Substitutions in a minibinder against a Eubacterium single-stranded DNA-binding protein

Target sequence: MLTNGVITHFEKLVGYRSKTYKAYFEKQDNSKNSKDGEKASHALFVAVPTLKELPFQNGDLIVIGKCSLKIDNTSEKAKSDSYRQLRNNCKVYTVSSVEPCLFGSKRMWHYELGCD

Starting binder, 92 residues: QYKKYSEELDKKSKKMSSEEKEKFGQKVFDEATKEGFSTNLVVFYLAMLFGDDPDFKKFLKELEKEAKKYKSKKPSTPKTVLKLAIRILRRQ

A model of the two together, with the target as the first chain:
């Protein structure tokens, strides 16, 4: 199975407009030690298979699963209230690293997101 | 270095027969299990490498079932799996 579920991505630069993506995701322990020298530097790892560029950027929000809550940009108060509602009702991760892996065979193409 | 390893694996894996793919996939899976790495992430990576081979499909489904029996004991990313796969590839 290439993906293990869906994520909802909220794009910060366009008012947290959201879209769902099929993804592989794995919650990670932020351990600084590993026998092979590998460290998880993020609380959530996400891989998104794709054939095209995707708009993931640092500061964007990720919720595991389909999230029906929307950020309301009709006023600053509405935006602030809906943002608070999202954070109060969902476990919200913030994208802190984005690595596009758009090389090799198209079957290998994906984005890697580190989220906290 | 990540890109270089990924391209090496992609190129060399295309030359594998279906039997060689299964043998390689089993070795990567077994080594990940021994090291305590995410076996679900191994299945993800093998699906990227070999998912277009219909003869590999049954094997991949069996690995998916087996992966559910293990919980990762170490942090794992595609880079972790790539390093493991490259080590195994170069031993062959």
């Amino acid at each position: 199975m290439l993906t293990n579920g869906v994520i909802t991505h909220f794009e910060k630069l366009v008012g947290y407009r959201s879209k769902t993506y099929k993804a592989y995701f794995e919650k990670q322990d932020n351990s600084k030690n590993s026998k092979d020298g590998e460290k998880a530097s993020h609380a959530l790892f996400v891989a998104v298979p794709t054939l095209k560029e995707l708009p993931f950027q640092n500061g964007d929000l990720i919720v595991i699963g389909k999230c029906s809550l929307k950020i309301d940009n009709t006023s600053e108060k509405a935006k602030s209230d809906s943002y608070r509602q999202l954070r109060n009702n969902c476990k919200v991760y913030t994208v802190s690293s984005v690595e596009p892996c758009l090389f090799g065979s198209k079957r290998m193409w994906h984005y890697e997101l580190g989220c906290d | 270095q990540y890109k270089k390893y990924s391209e090496e694996l992609d190129k060399k894996s295309k030359k594998m027969s279906s039997e060689e793919k299964e043998k390689f996939g089993q070795k990567v899976f077994d080594e990940a299990t021994k090291e305590g790495f995410s076996t679900n992430l191994v299945v993800f990576y093998l699906a990227m490498l070999f998912g277009d081979d219909p003869d590999f499909k049954k094997f991949l489904k069996e690995l998916e079932k087996e992966a559910k029996k293990y919980k990762s004991k170490k942090p794992s990313t595609p880079k972790t799996v790539l390093k493991l796969a490259i080590r195994i590839l170069r031993r062959q």

The site spanned the target's strand residues Tyr24, Glu26, Phe45, Ala47, Glu99, His110 and Glu112, loop residues Met1, Leu2, Gln28, Phe103 and Ser105, and helical Arg107 and Met108. The binder met it mainly through helices 1, 3 and 5. All structures and binding effects here are model predictions, not experimental findings.

1. Tyr2 to His, Ser6 to Ala and Ser38 to Thr weakened predicted binding relative to the starting design. In helix 1, Tyr2 had rested against the target's Glu99, Cys101 and Glu112, hydrogen-bonding to the last, whereas histidine only grazed the surface. Ala6 still touched the target's Phe103, and Thr38 kept a loop's hydrogen bond to target Glu26. No single substitution could be blamed, and the starting design was kept.

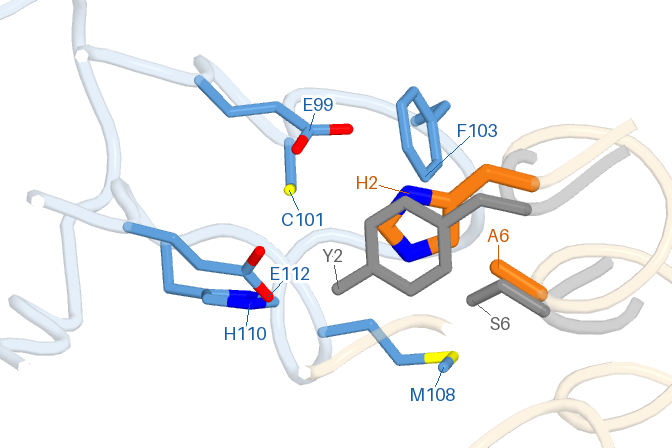
Tyr2 to His and Ser6 to Ala near target Glu99, Phe103 and Glu112, with old side chains gray, new ones orange and target residues blue. Dashes in these pictures mark polar contacts in a single prediction; a bond that most other predictions lack is treated as absent in the text.

2. With Tyr2 to Pro and Ser6 to Gln, the modelled interaction got stronger. Proline also gave up the tyrosine's contacts, so these were evidently dispensable here. The longer Gln6 reached the target's Met108 as well as Phe103, which may have supplied the gain. This became the best design so far.

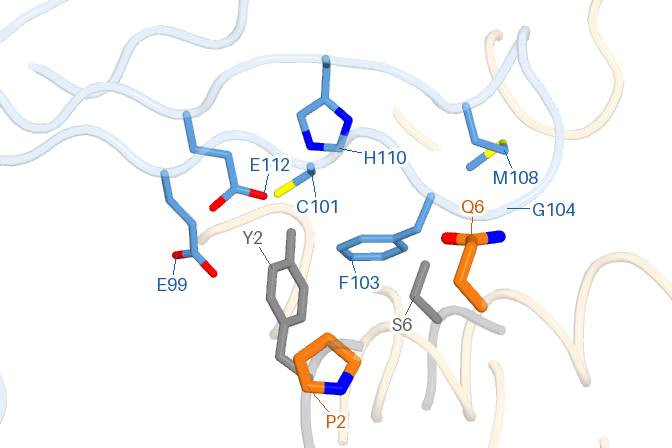
Tyr2 to Pro and Ser6 to Gln near target Phe103, Met108 and Glu112.

3. Lys3 to Ala with Gln6 to Asn was predicted to bind far worse than the best design so far. Ala3 still met the target's Phe103, but Asn6, one carbon shorter than glutamine, touched only Met108. Shortening both side chains probably left the aromatic ring less well covered, and neither substitution was kept.

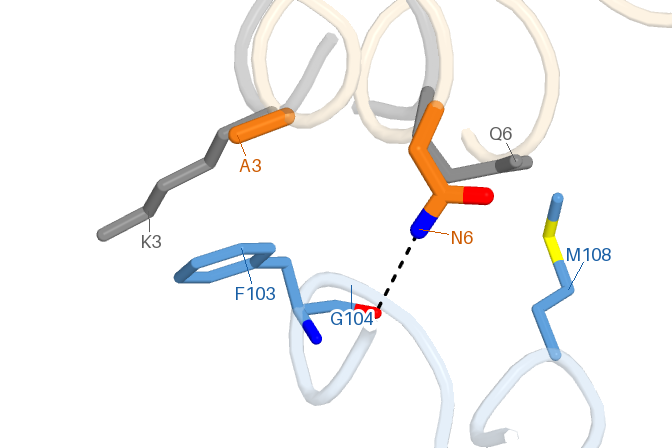
Gln6 to Asn and Lys3 to Ala beside target Phe103 and Met108.

4. Ser38 to Asn, Phe44 to Asp and Lys73 to Ser had a strongly negative predicted effect, and the binder could not be placed reliably. Phe44, in helix 3, had lain against the target's Leu2, Tyr24, Ala47 and Pro49, a largely nonpolar patch where a carboxylate would be costly to bury. The change at Ser38, partner of target Glu26, may also have mattered; Lys73 had made no lasting contact.

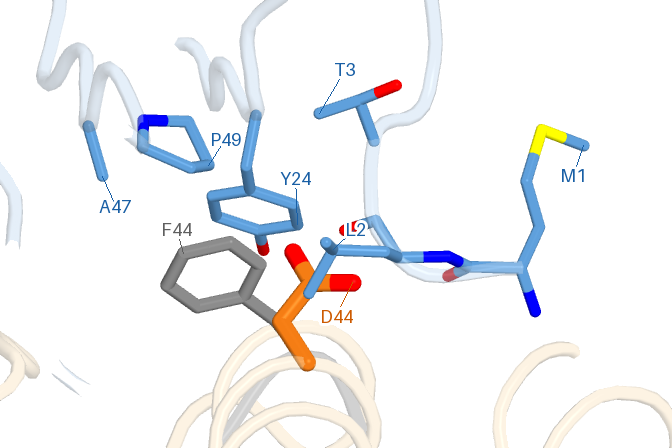
Phe44 to Asp, overlaid on the earlier design's pose, near target Leu2, Tyr24, Ala47 and Pro49.

5. Asp10 to Ser and Ser76 to Tyr made predicted binding much weaker, leaving no dependable binding position. From helix 1, Asp10 had hydrogen-bonded to the backbone and side chain of the target's Ser105, which a short, neutral serine would probably do less well. Ser76 had bonded to target Gln28 through its backbone, and tyrosine may have crowded that loop.

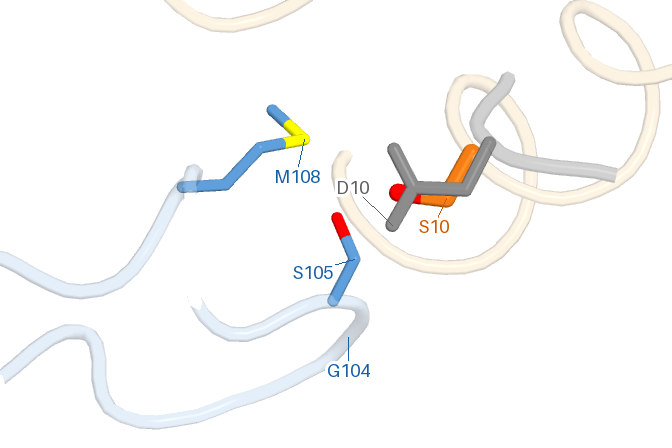
Asp10 to Ser near target Gly104, Ser105 and Met108.

6. Ser38 to His with Met48 to Gln was predicted to weaken binding greatly. His38 preserved the hydrogen bond to the target's Glu26. In helix 3, Met48 had nestled among target Leu2, Met108 and His110; glutamine kept Met108 and touched Met1 but lost the other two. A polar amide probably suited this pocket less than methionine did.

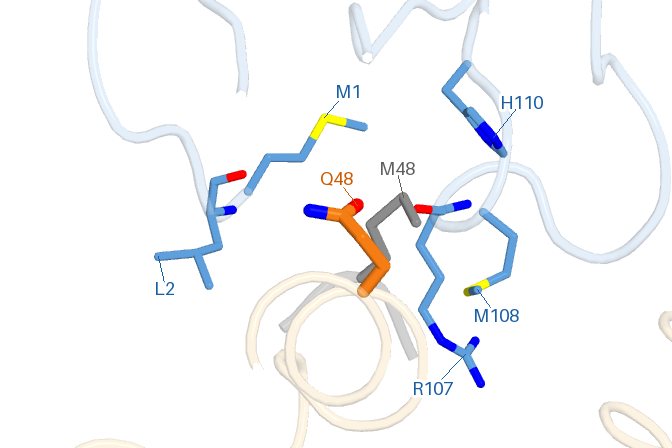
Met48 to Gln near target Leu2, Met108 and His110.

7. After Lys3 to Ala and Leu41 to Glu, the modelled interaction was far weaker and the binder's placement uncertain. Leu41, in helix 3, had leaned on the target's Tyr24. Glutamate would put a negative charge beside that ring and near target Glu26, a plausible penalty. Ala3 had also appeared in design 3 and could have contributed.

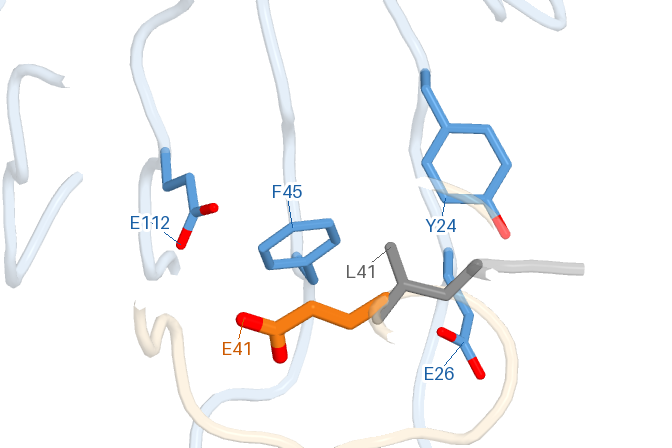
Leu41 to Glu near target Tyr24, Glu26 and Phe45.

8. The predicted effect of Asp10 to Glu, Thr33 to Lys and Asn40 to Arg was positive. Glu10 kept the hydrogen bonding to the target's Ser105, Arg40 touched target Tyr24 as asparagine had, and Lys33 in helix 2 made no stable contact. Binder Gln6 gained a hydrogen bond to the backbone of target Phe103, perhaps because helix 1 settled differently. All three substitutions were carried into the new best design so far.

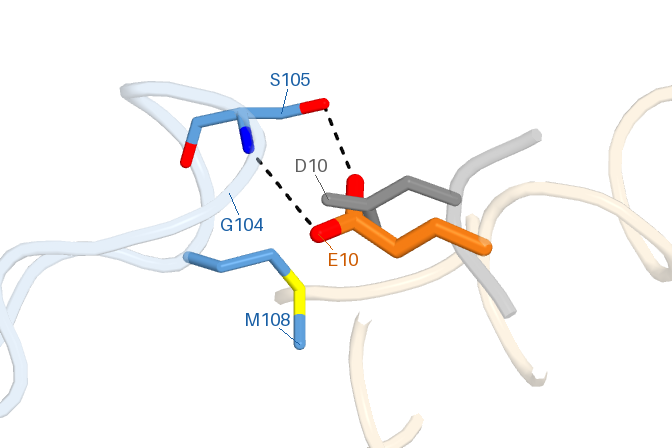
Asp10 to Glu near target Gly104, Ser105 and Met108.

9. With Pro75 to Ile and Lys79 to Leu, predicted binding was much weaker. Leucine removed the salt bridge from helix 5 to the target's Glu99, while Ile75, in the preceding loop, traded target Asn33 for Ser34. The binder shifted, and its Phe44 left target Leu2. Losing the charge, the proline's rigidity or both could explain this.

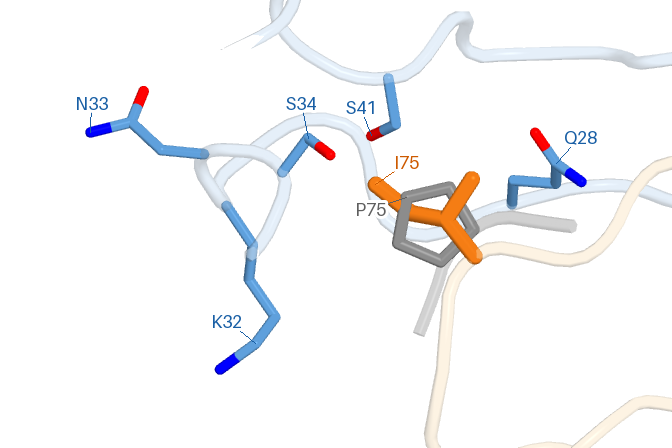
Pro75 to Ile near target Asn33, Ser34 and Ser41.

10. Glu10 to Ser with Lys79 to Ser was predicted to bind far worse, with no trustworthy arrangement of the complex. These substitutions removed the carboxylate that held the target's Ser105 and the amine that paired with its Glu99. Together with designs 5 and 9, this suggested that the charged side chains were useful, although neither was changed alone.

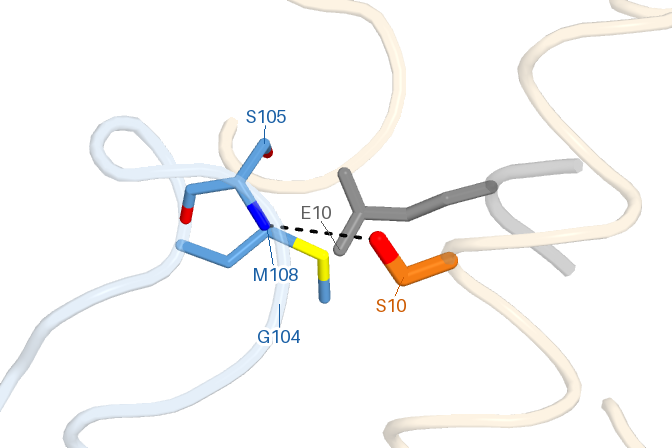
Glu10 to Ser near target Ser105 and Met108.

11. Glu10 to Asp, Ser38 to Asn and Lys57 to Tyr sharply weakened the modelled interaction, and the binder's position was unresolved. Aspartate had bonded to the target's Ser105 in earlier designs, and Lys57 in helix 4 had no persistent target contact. Suspicion therefore fell on Asn38, shared with design 4, although a folding effect of Tyr57 remained possible.

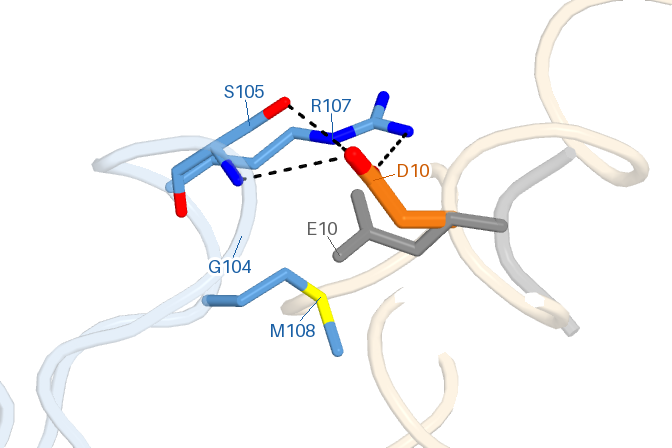
Glu10 to Asp near target Ser105 and Arg107.

12. Phe44 to Trp, Met48 to Lys and Glu64 to Trp were predicted to weaken binding. Trp44 added contact with the target's His110 and a hydrogen bond to its Leu2 backbone, and Trp64 in helix 4 settled against target Met1. Lys48 bonded to the target's Arg107 backbone but lost His110. The added contacts did not explain the decline; lysine's charge in a largely nonpolar pocket may have outweighed them.

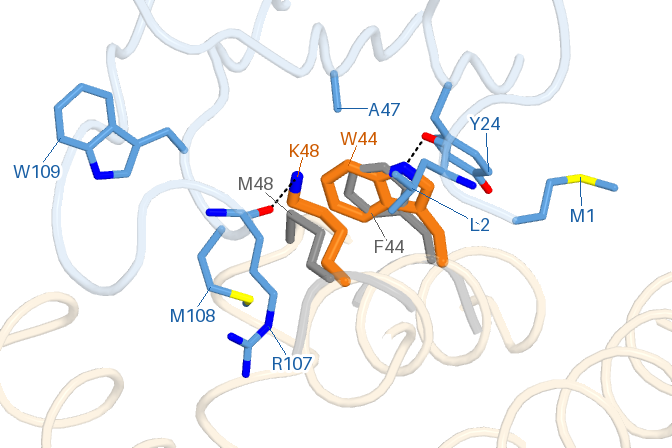
Phe44 to Trp and Met48 to Lys near target Leu2, Tyr24, Arg107 and Met108.

13. For Glu10 to Asp with Arg40 to His, the predicted effect was negative. Asp10 still hydrogen-bonded to the target's Ser105, and His40 still touched its Tyr24. However, binder Gln6 lost the bond to the target's Phe103 backbone gained in design 8. That hinted that Glu10, Arg40 or both helped seat the binder.

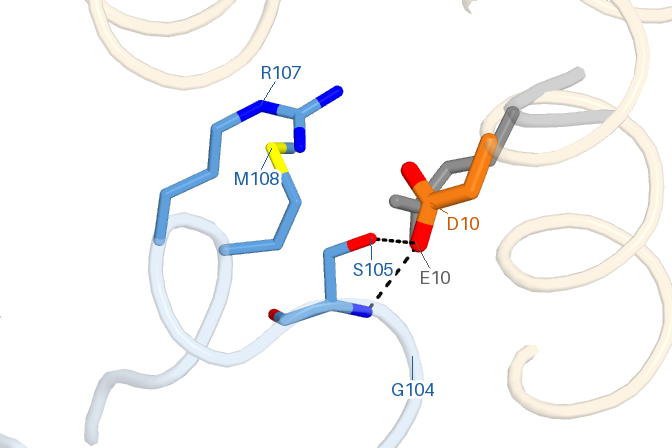
Glu10 to Asp beside target Gly104, Ser105 and Arg107.

14. Gln6 to Glu, Gly51 to Ala and Pro78 to Arg left predicted binding far weaker, without a credible docked structure. Pro78, in helix 5, had fitted against the target's Phe45 and Glu112, where arginine may have been too bulky. Glu6 lacked the amide that could donate a hydrogen bond to the target's Phe103 backbone. Gly51 had no regular contact, but alanine could have strained its loop.

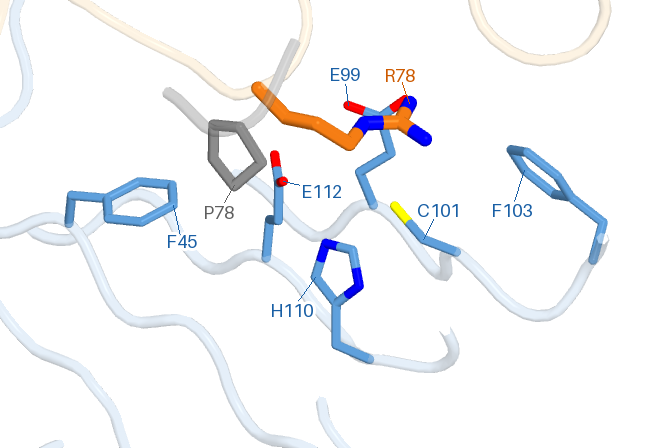
Pro78 to Arg near target Phe45, Glu99 and Glu112.

15. The modelled interaction got much weaker with Met48 to His and Pro75 to Glu. His48 gained target Pro49 and a hydrogen bond to the Arg107 backbone, but lost His110, as glutamine and lysine had. Glu75 only skimmed the target, where proline had rested against Asn33 and Ser41. A poorer fit at either position could have been responsible.

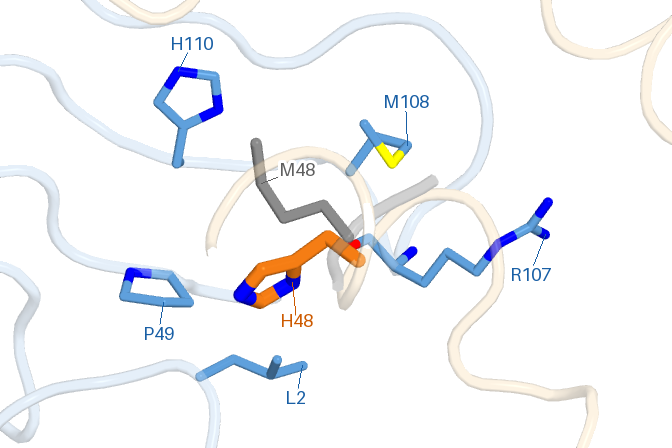
Met48 to His near target Leu2, Pro49, Arg107 and His110.

16. Lys14 to Glu with Leu41 to Met was predicted to bind better, and both were kept. Position 14 in helix 1 made no lasting contact before or after. Met41 touched the target's Phe45 as well as Tyr24, although its backbone bond to Tyr24 and binder Arg40's contact with that ring were lost. A flexible nonpolar chain reaching both rings was a plausible source of the gain, but a charge effect from Glu14 could not be excluded.

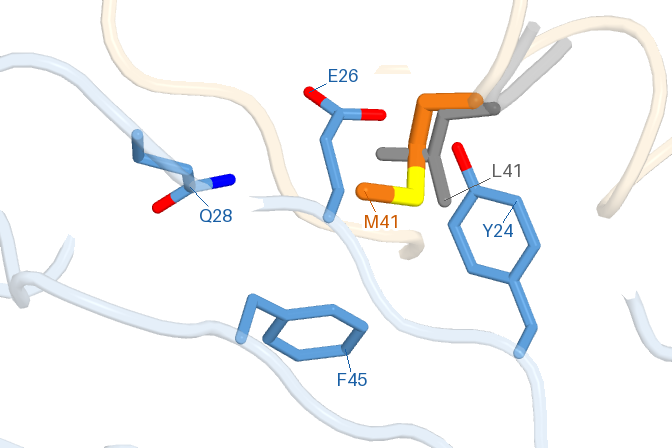
Leu41 to Met near target Tyr24 and Phe45.

Design 16 was the best overall, with a confidently modelled interface and far stronger predicted binding than the start. It carried Pro2, Gln6, Glu10, Glu14, Lys33, Arg40 and Met41, and its Glu10 also formed a salt bridge with the target's Arg107.

Final binder: QPKKYQEELEKKSEKMSSEEKEKFGQKVFDEAKKEGFSTRMVVFYLAMLFGDDPDFKKFLKELEKEAKKYKSKKPSTPKTVLKLAIRILRRQ

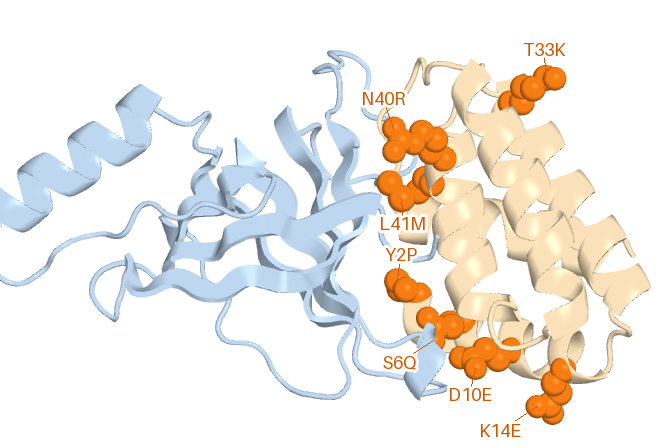
The final complex, with the target pale blue, the binder pale orange and side chains that differ from the start as orange spheres.

The predictions favored a nonpolar face on binder helix 3: Met41 against the target's Tyr24 and Phe45, Phe44 over its Leu2, Tyr24 and Ala47, and Met48 among its Leu2, Met108 and His110. Around this core, they favored Lys3 and Gln6 at target Phe103, a carboxylate at position 10 for Ser105, preferably glutamate, and Lys79 opposite Glu99. The best design also kept a small Ser38 at target Glu26 and prolines at 75 and 78.

Substitutions always came in groups, so these preferences remain inferences. The predictions argued against charges at binder positions 41 and 44, polar replacements for Met48, serine at 10, asparagine at 38, shortening positions 3 and 6, and removing the charge at 79.